Scientist: The target is a DUF2642 domain-containing protein from Paenibacillus.

Target sequence: MSCKTQESLHDRAQRLLNQEALIVLGDDRELEGVILFMSSSCLVLRVCSDEVHLRVKIPFCKIREIFPGGGE

Starting minibinder: NIMKILEEIASALGVDIKDVDSVEVRLSKSMFKKVRKAIKKSGNYTATFNSDDDEYEIDIEADGVKFIIYAEKSAFEQ

Colleague: Every structure and binding outcome here is computed rather than measured.

Scientist: Take leucine in place of the binder's loop residue Val15 and isoleucine in place of Val23, in strand 1. The starting design has no reliable pose, so their contacts are unknown. How does this variant fare?

Colleague: It is predicted to fare worse. There is still no dependable pose to explain why.

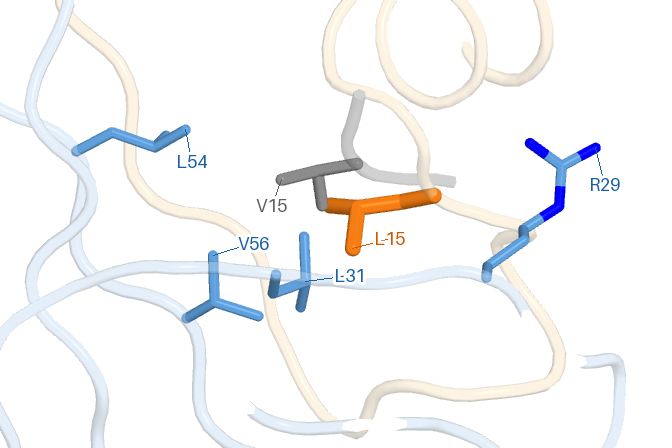
Leucine at binder position 15 near target Arg29, Leu31, Leu54 and Val56, with the old side chain gray, the new one orange and target residues blue. The close-ups each come from a single predicted structure, whose polar contacts are dashed; the text counts only contacts that most of the models share.

Scientist: Ala10 sits in the binder's helix 1, and its contacts are also unknown. Is lysine in its place predicted to help or hurt?

Colleague: It hurts in the model, and the placement stays uncertain.

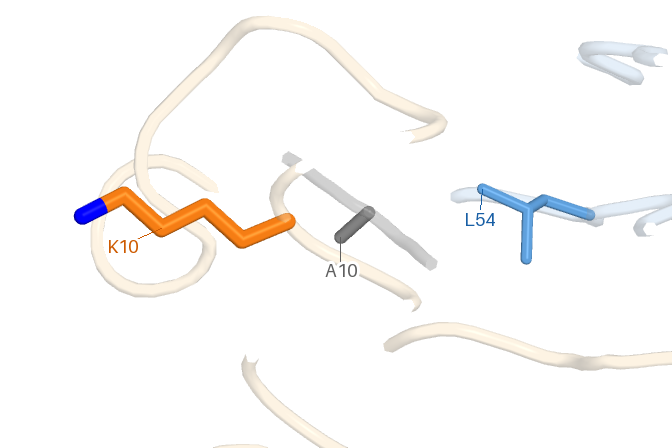
Lysine in place of Ala10, near target Leu54.

Scientist: Is leucine in place of Lys18, a loop residue without known partners, expected to help the binder stick?

Colleague: No, modelled binding gets worse, again with no trustworthy pose to interpret.

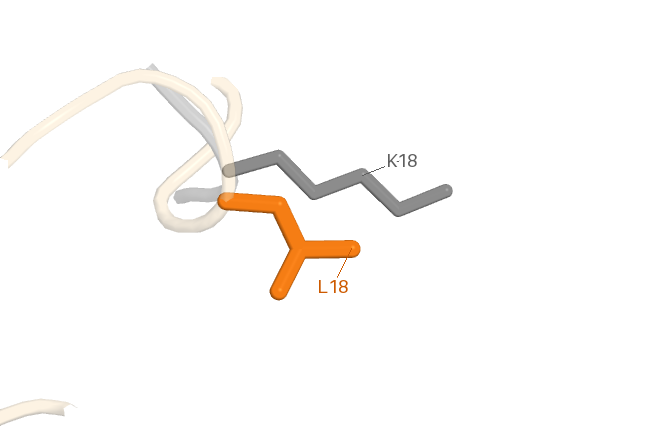
Leucine in place of Lys18, with no target residue close enough to draw.

Scientist: How does glutamate in place of Asp21 look? It sits in strand 1, with contacts undetermined.

Colleague: Unremarkable, with predicted binding about unchanged and the pose unresolved. The starting design remains the parent.

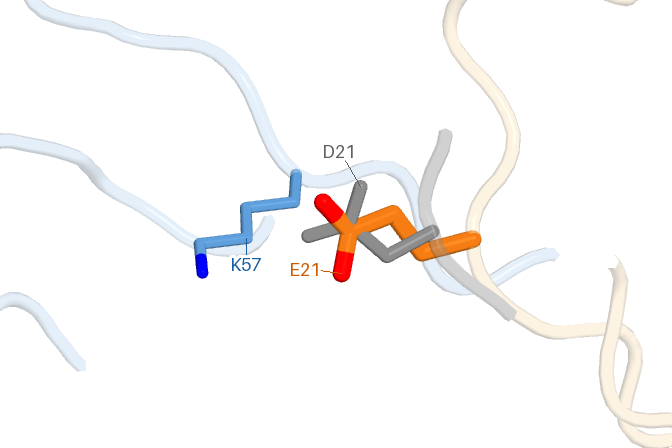
Glutamate in place of Asp21 near target Lys57, with the old binder laid onto the new pose.

Scientist: Leu13, in helix 1, has no established contacts. Does glutamine in its place give a stronger predicted binder, a weaker one or no change?

Colleague: A far stronger binder in the predictions, and the new parent. A credible pose emerges, with Gln13 against target Val52 and Leu54. The site may suit a side chain whose stem packs while its tip stays polar.

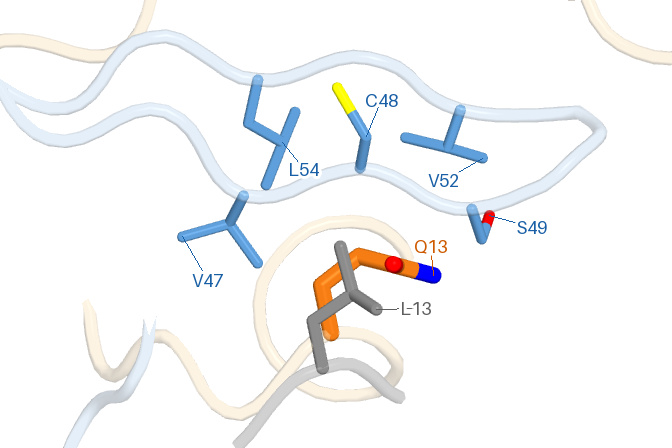
Glutamine in place of Leu13, among target Val47, Cys48, Ser49, Val52 and Leu54.

Scientist: On this parent, Asp21 makes a backbone hydrogen bond with target Lys57 and rests against Lys57 and Pro59. How does glutamate in its place fare now?

Colleague: About equally, by prediction. It keeps those contacts and adds a salt bridge to Lys57, perhaps too exposed to water to count for much.

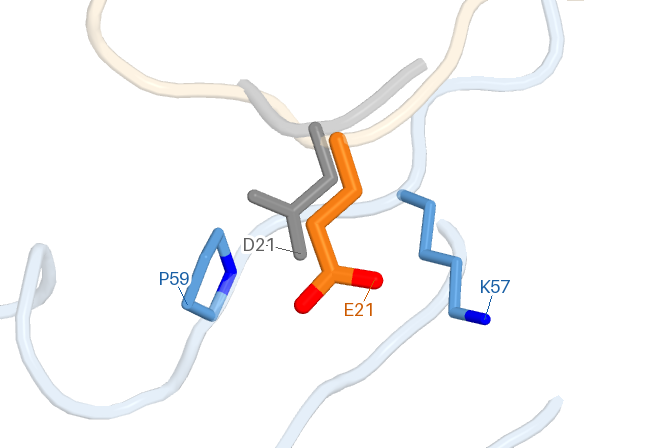
Glutamate in place of Asp21, beside target Lys57 and Pro59.

Scientist: Would phenylalanine in place of Asp19, with lysine in place of Glu72, be better or worse? Asp19, in a loop, touches target Leu25 and lies near the like-charged Asp27. Glu72, in strand 4, has no lasting contact.

Colleague: Better in the model, so both carry forward. Phe19 lies against target Leu25, Gly26, Asp27 and Lys62, while Lys72 makes no steady contact. Trading repulsion for packing is a plausible reason, though this design cannot separate the two substitutions.

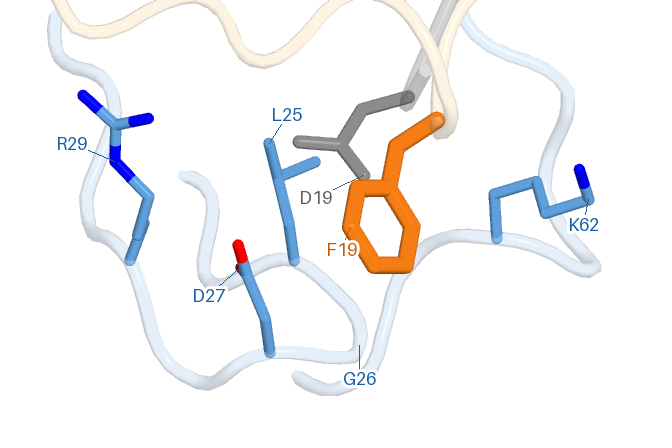
Phenylalanine in place of Asp19, near target Leu25, Gly26, Asp27, Arg29 and Lys62.

Scientist: Does aspartate in place of that Phe19, plus methionine in place of Val20, improve modelled binding? Val20, in the same loop, touches target Val56.

Colleague: No, predicted binding is far worse. Asp19 keeps only its packing on target Leu25 and again faces Asp27. Met20 touches target Val56 and Ile58, while binder Val15 takes up a contact with target Leu54 and binder Val23 loses one. Repulsion may contribute, but either substitution could be responsible.

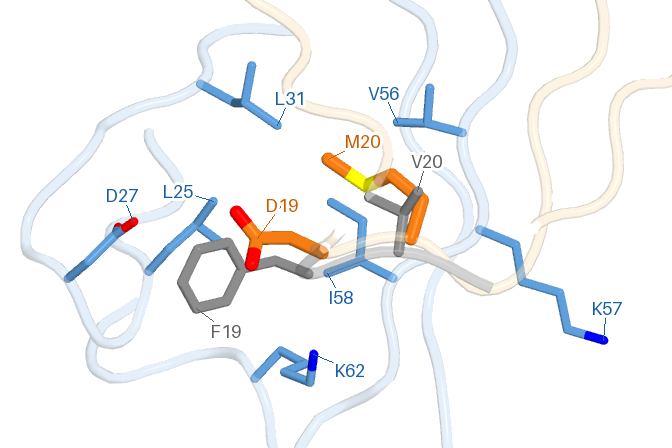
Aspartate at 19 and methionine at 20, near target Leu25, Asp27, Val56, Ile58 and Lys62.

Scientist: How does leucine in place of Ile5 look? That helix 1 residue has no persistent target contact.

Colleague: Computed binding is essentially unchanged. Leucine makes no lasting contact either, which probably explains it.

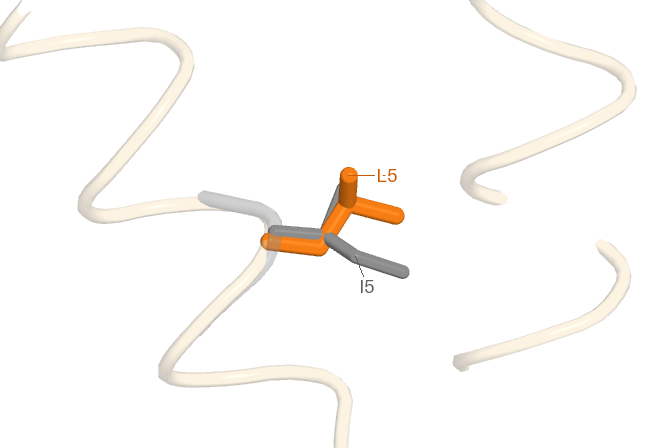
Leucine in place of Ile5, with no target residue close enough to draw.

Scientist: In the current parent, Gln13 hydrogen-bonds to target Ser49 and touches Val52 and Leu54. With phenylalanine in its place, is predicted binding stronger, weaker or unchanged?

Colleague: Far weaker, by prediction. The ring touches all three but cannot make that hydrogen bond. Binder Ile9 and Leu27 lose target Val52, and binder Arg26 loses its backbone bond to target His53. Since leucine also does poorly here, a polar tip seems to matter, and the ring may also crowd the interface.

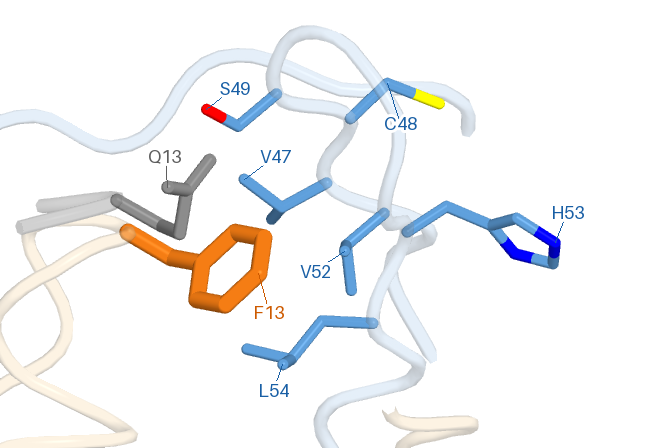
Phenylalanine in place of Gln13, near target Ser49, Val52, His53 and Leu54.

Scientist: How does tyrosine in place of Val20, which rests on target Val56, fare against the parent?

Colleague: Far worse in the predictions, with no reliable pose left. A large, rigid ring may not fit there.

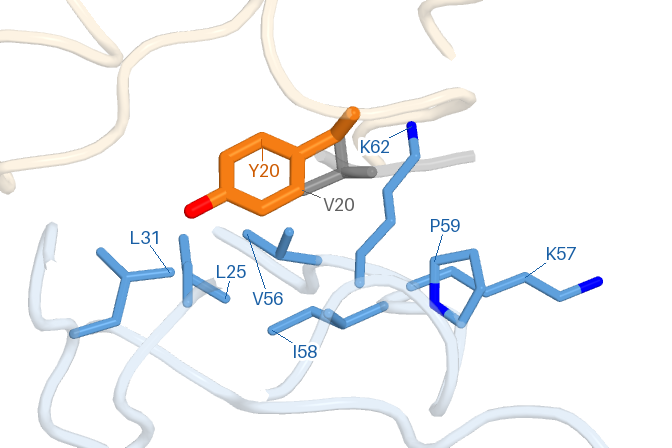
Tyrosine in place of Val20, near target Leu25, Leu31, Val56 and Ile58.

Scientist: Met31, in the binder's helix 2, leans on target Glu51 and Val52. Would leucine in its place be better or worse?

Colleague: Neither, as modelled. Leucine only grazes those residues, suggesting this packing contributes little.

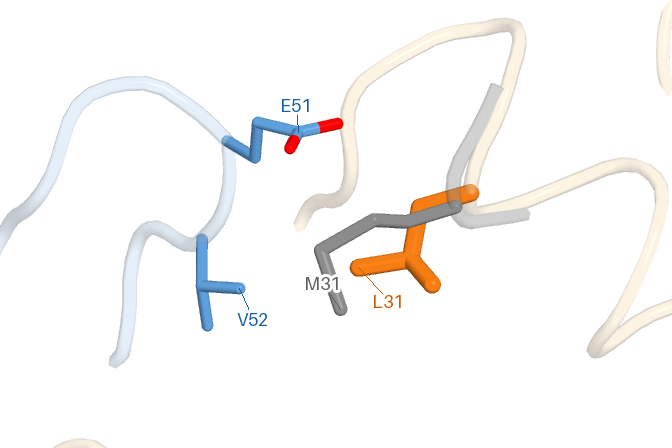
Leucine in place of Met31, beside target Glu51 and Val52.

Scientist: Does that leucine help when paired with glutamate in place of Asp21, the neighbor of target Lys57 and Pro59?

Colleague: No, predicted binding stays roughly where it was. The salt bridge to Lys57 forms, Leu31 makes only slight contact, and binder Ser30 loses its hydrogen bond to target Glu51. None of this appears decisive.

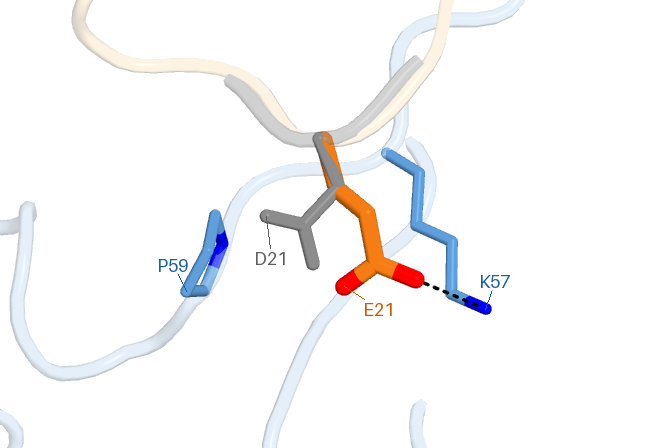
Glutamate in place of Asp21 in the paired design, beside target Lys57 and Pro59.

Scientist: Ser22, in strand 1, bonds backbone to backbone with target Lys57. How does glutamate in its place look?

Colleague: Predicted binding is much the same. Glutamate adds packing against Lys57 and keeps the backbone bond, which is probably what counts.

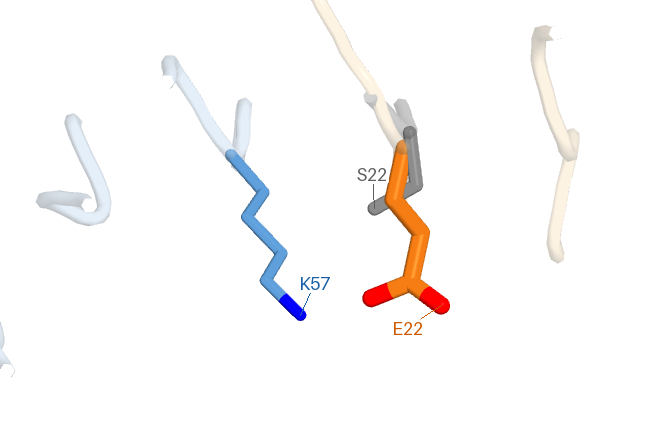
Glutamate in place of Ser22, beside target Lys57.

Scientist: Now combine that glutamate with aspartate in place of Phe19, whose ring touches target Leu25, Gly26, Asp27 and Lys62. Is the prediction stronger, weaker or no change?

Colleague: Weaker, as computed. Asp19 gains a salt bridge to target Arg29, but packs only against Leu25 and sits near Asp27. Binder Val20 loses target Val56, and binder Ser30 its bond to Glu51. Glu22 behaves as before and has little effect alone, so Asp19 is the likely cause.

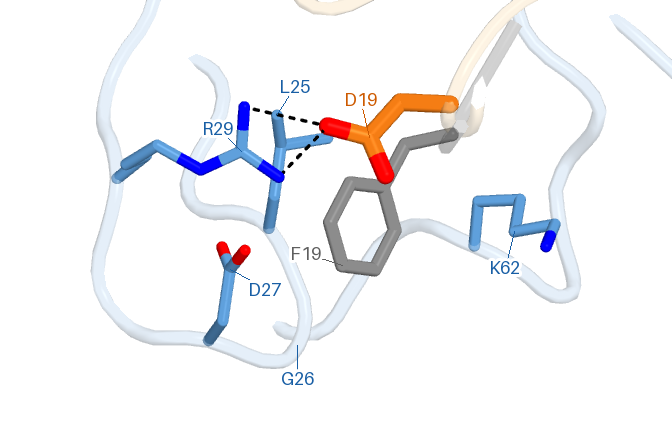
Aspartate in place of Phe19, near target Leu25, Gly26, Asp27, Arg29 and Lys62.

Scientist: How does histidine in place of that same Phe19 fare, with glutamate in place of Asp16? Asp16, in the loop, forms a salt bridge with target Arg29 but lies near Asp27.

Colleague: About equally, by prediction. His19 touches target Leu25 and hydrogen-bonds to Asp27, Glu16 simply packs against Arg29, and binder Lys18 gains a salt bridge to Asp27. Position 19 may accept either ring, although the accompanying changes could be compensating.

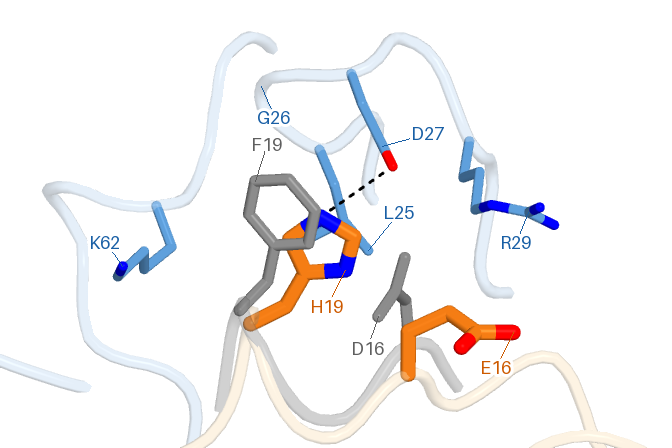
Histidine at 19 and glutamate at 16, near target Leu25, Gly26, Asp27, Arg29 and Lys62.

Scientist: Would methionine alone in place of Val20, the partner of target Val56, be better or worse?

Colleague: Neither, in the model. It touches Val56 and Ile58, and target Leu54 again trades binder Val23 for Val15. A flexible chain apparently fits where tyrosine does not. This also points to Asp19 in the earlier pairing's large drop.

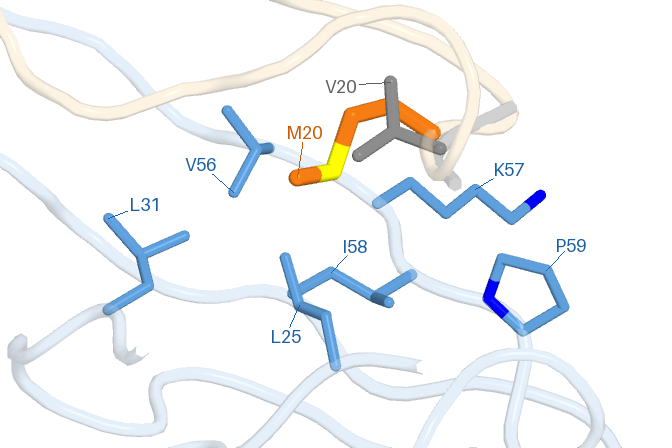
Methionine in place of Val20, near target Leu25, Leu31, Val56 and Ile58.

Scientist: Which design comes out best overall?

Colleague: The one carrying Gln13, Phe19 and Lys72, which has a confident modelled interface and is predicted to bind far better than the start.

Final sequence: NIMKILEEIASAQGVDIKFVDSVEVRLSKSMFKKVRKAIKKSGNYTATFNSDDDEYEIDIEADGVKFIIYAKKSAFEQ

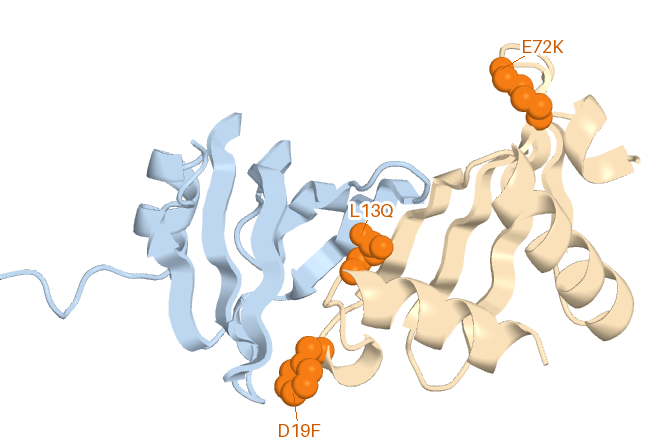
The final complex, with the target pale blue, the binder pale orange and side chains that differ from the start as orange spheres.

Scientist: What does this target want from a binder?

Colleague: The predictions favor a binder strand paired with one of the target's, with binder residues 21, 22, 24, 26 and 28 making backbone hydrogen bonds to target Lys57, Arg55, His53 and Glu51. Alongside, binder Ile9, Val15, Val20, Val23, Val25 and Leu27 cover the hydrophobic target residues Leu31, Val52, Leu54 and Val56.

They favor glutamine at binder position 13, packing on target Val52 and Leu54 while reaching Ser49. Position 19 suits phenylalanine against target Leu25, or histidine at least alongside Glu16, and position 20 suits valine or methionine. Glutamate at 21 or 22 brings no predicted gain. The choices to avoid are leucine or phenylalanine at 13, tyrosine at 20, and aspartate at 19, next to the target's Asp27.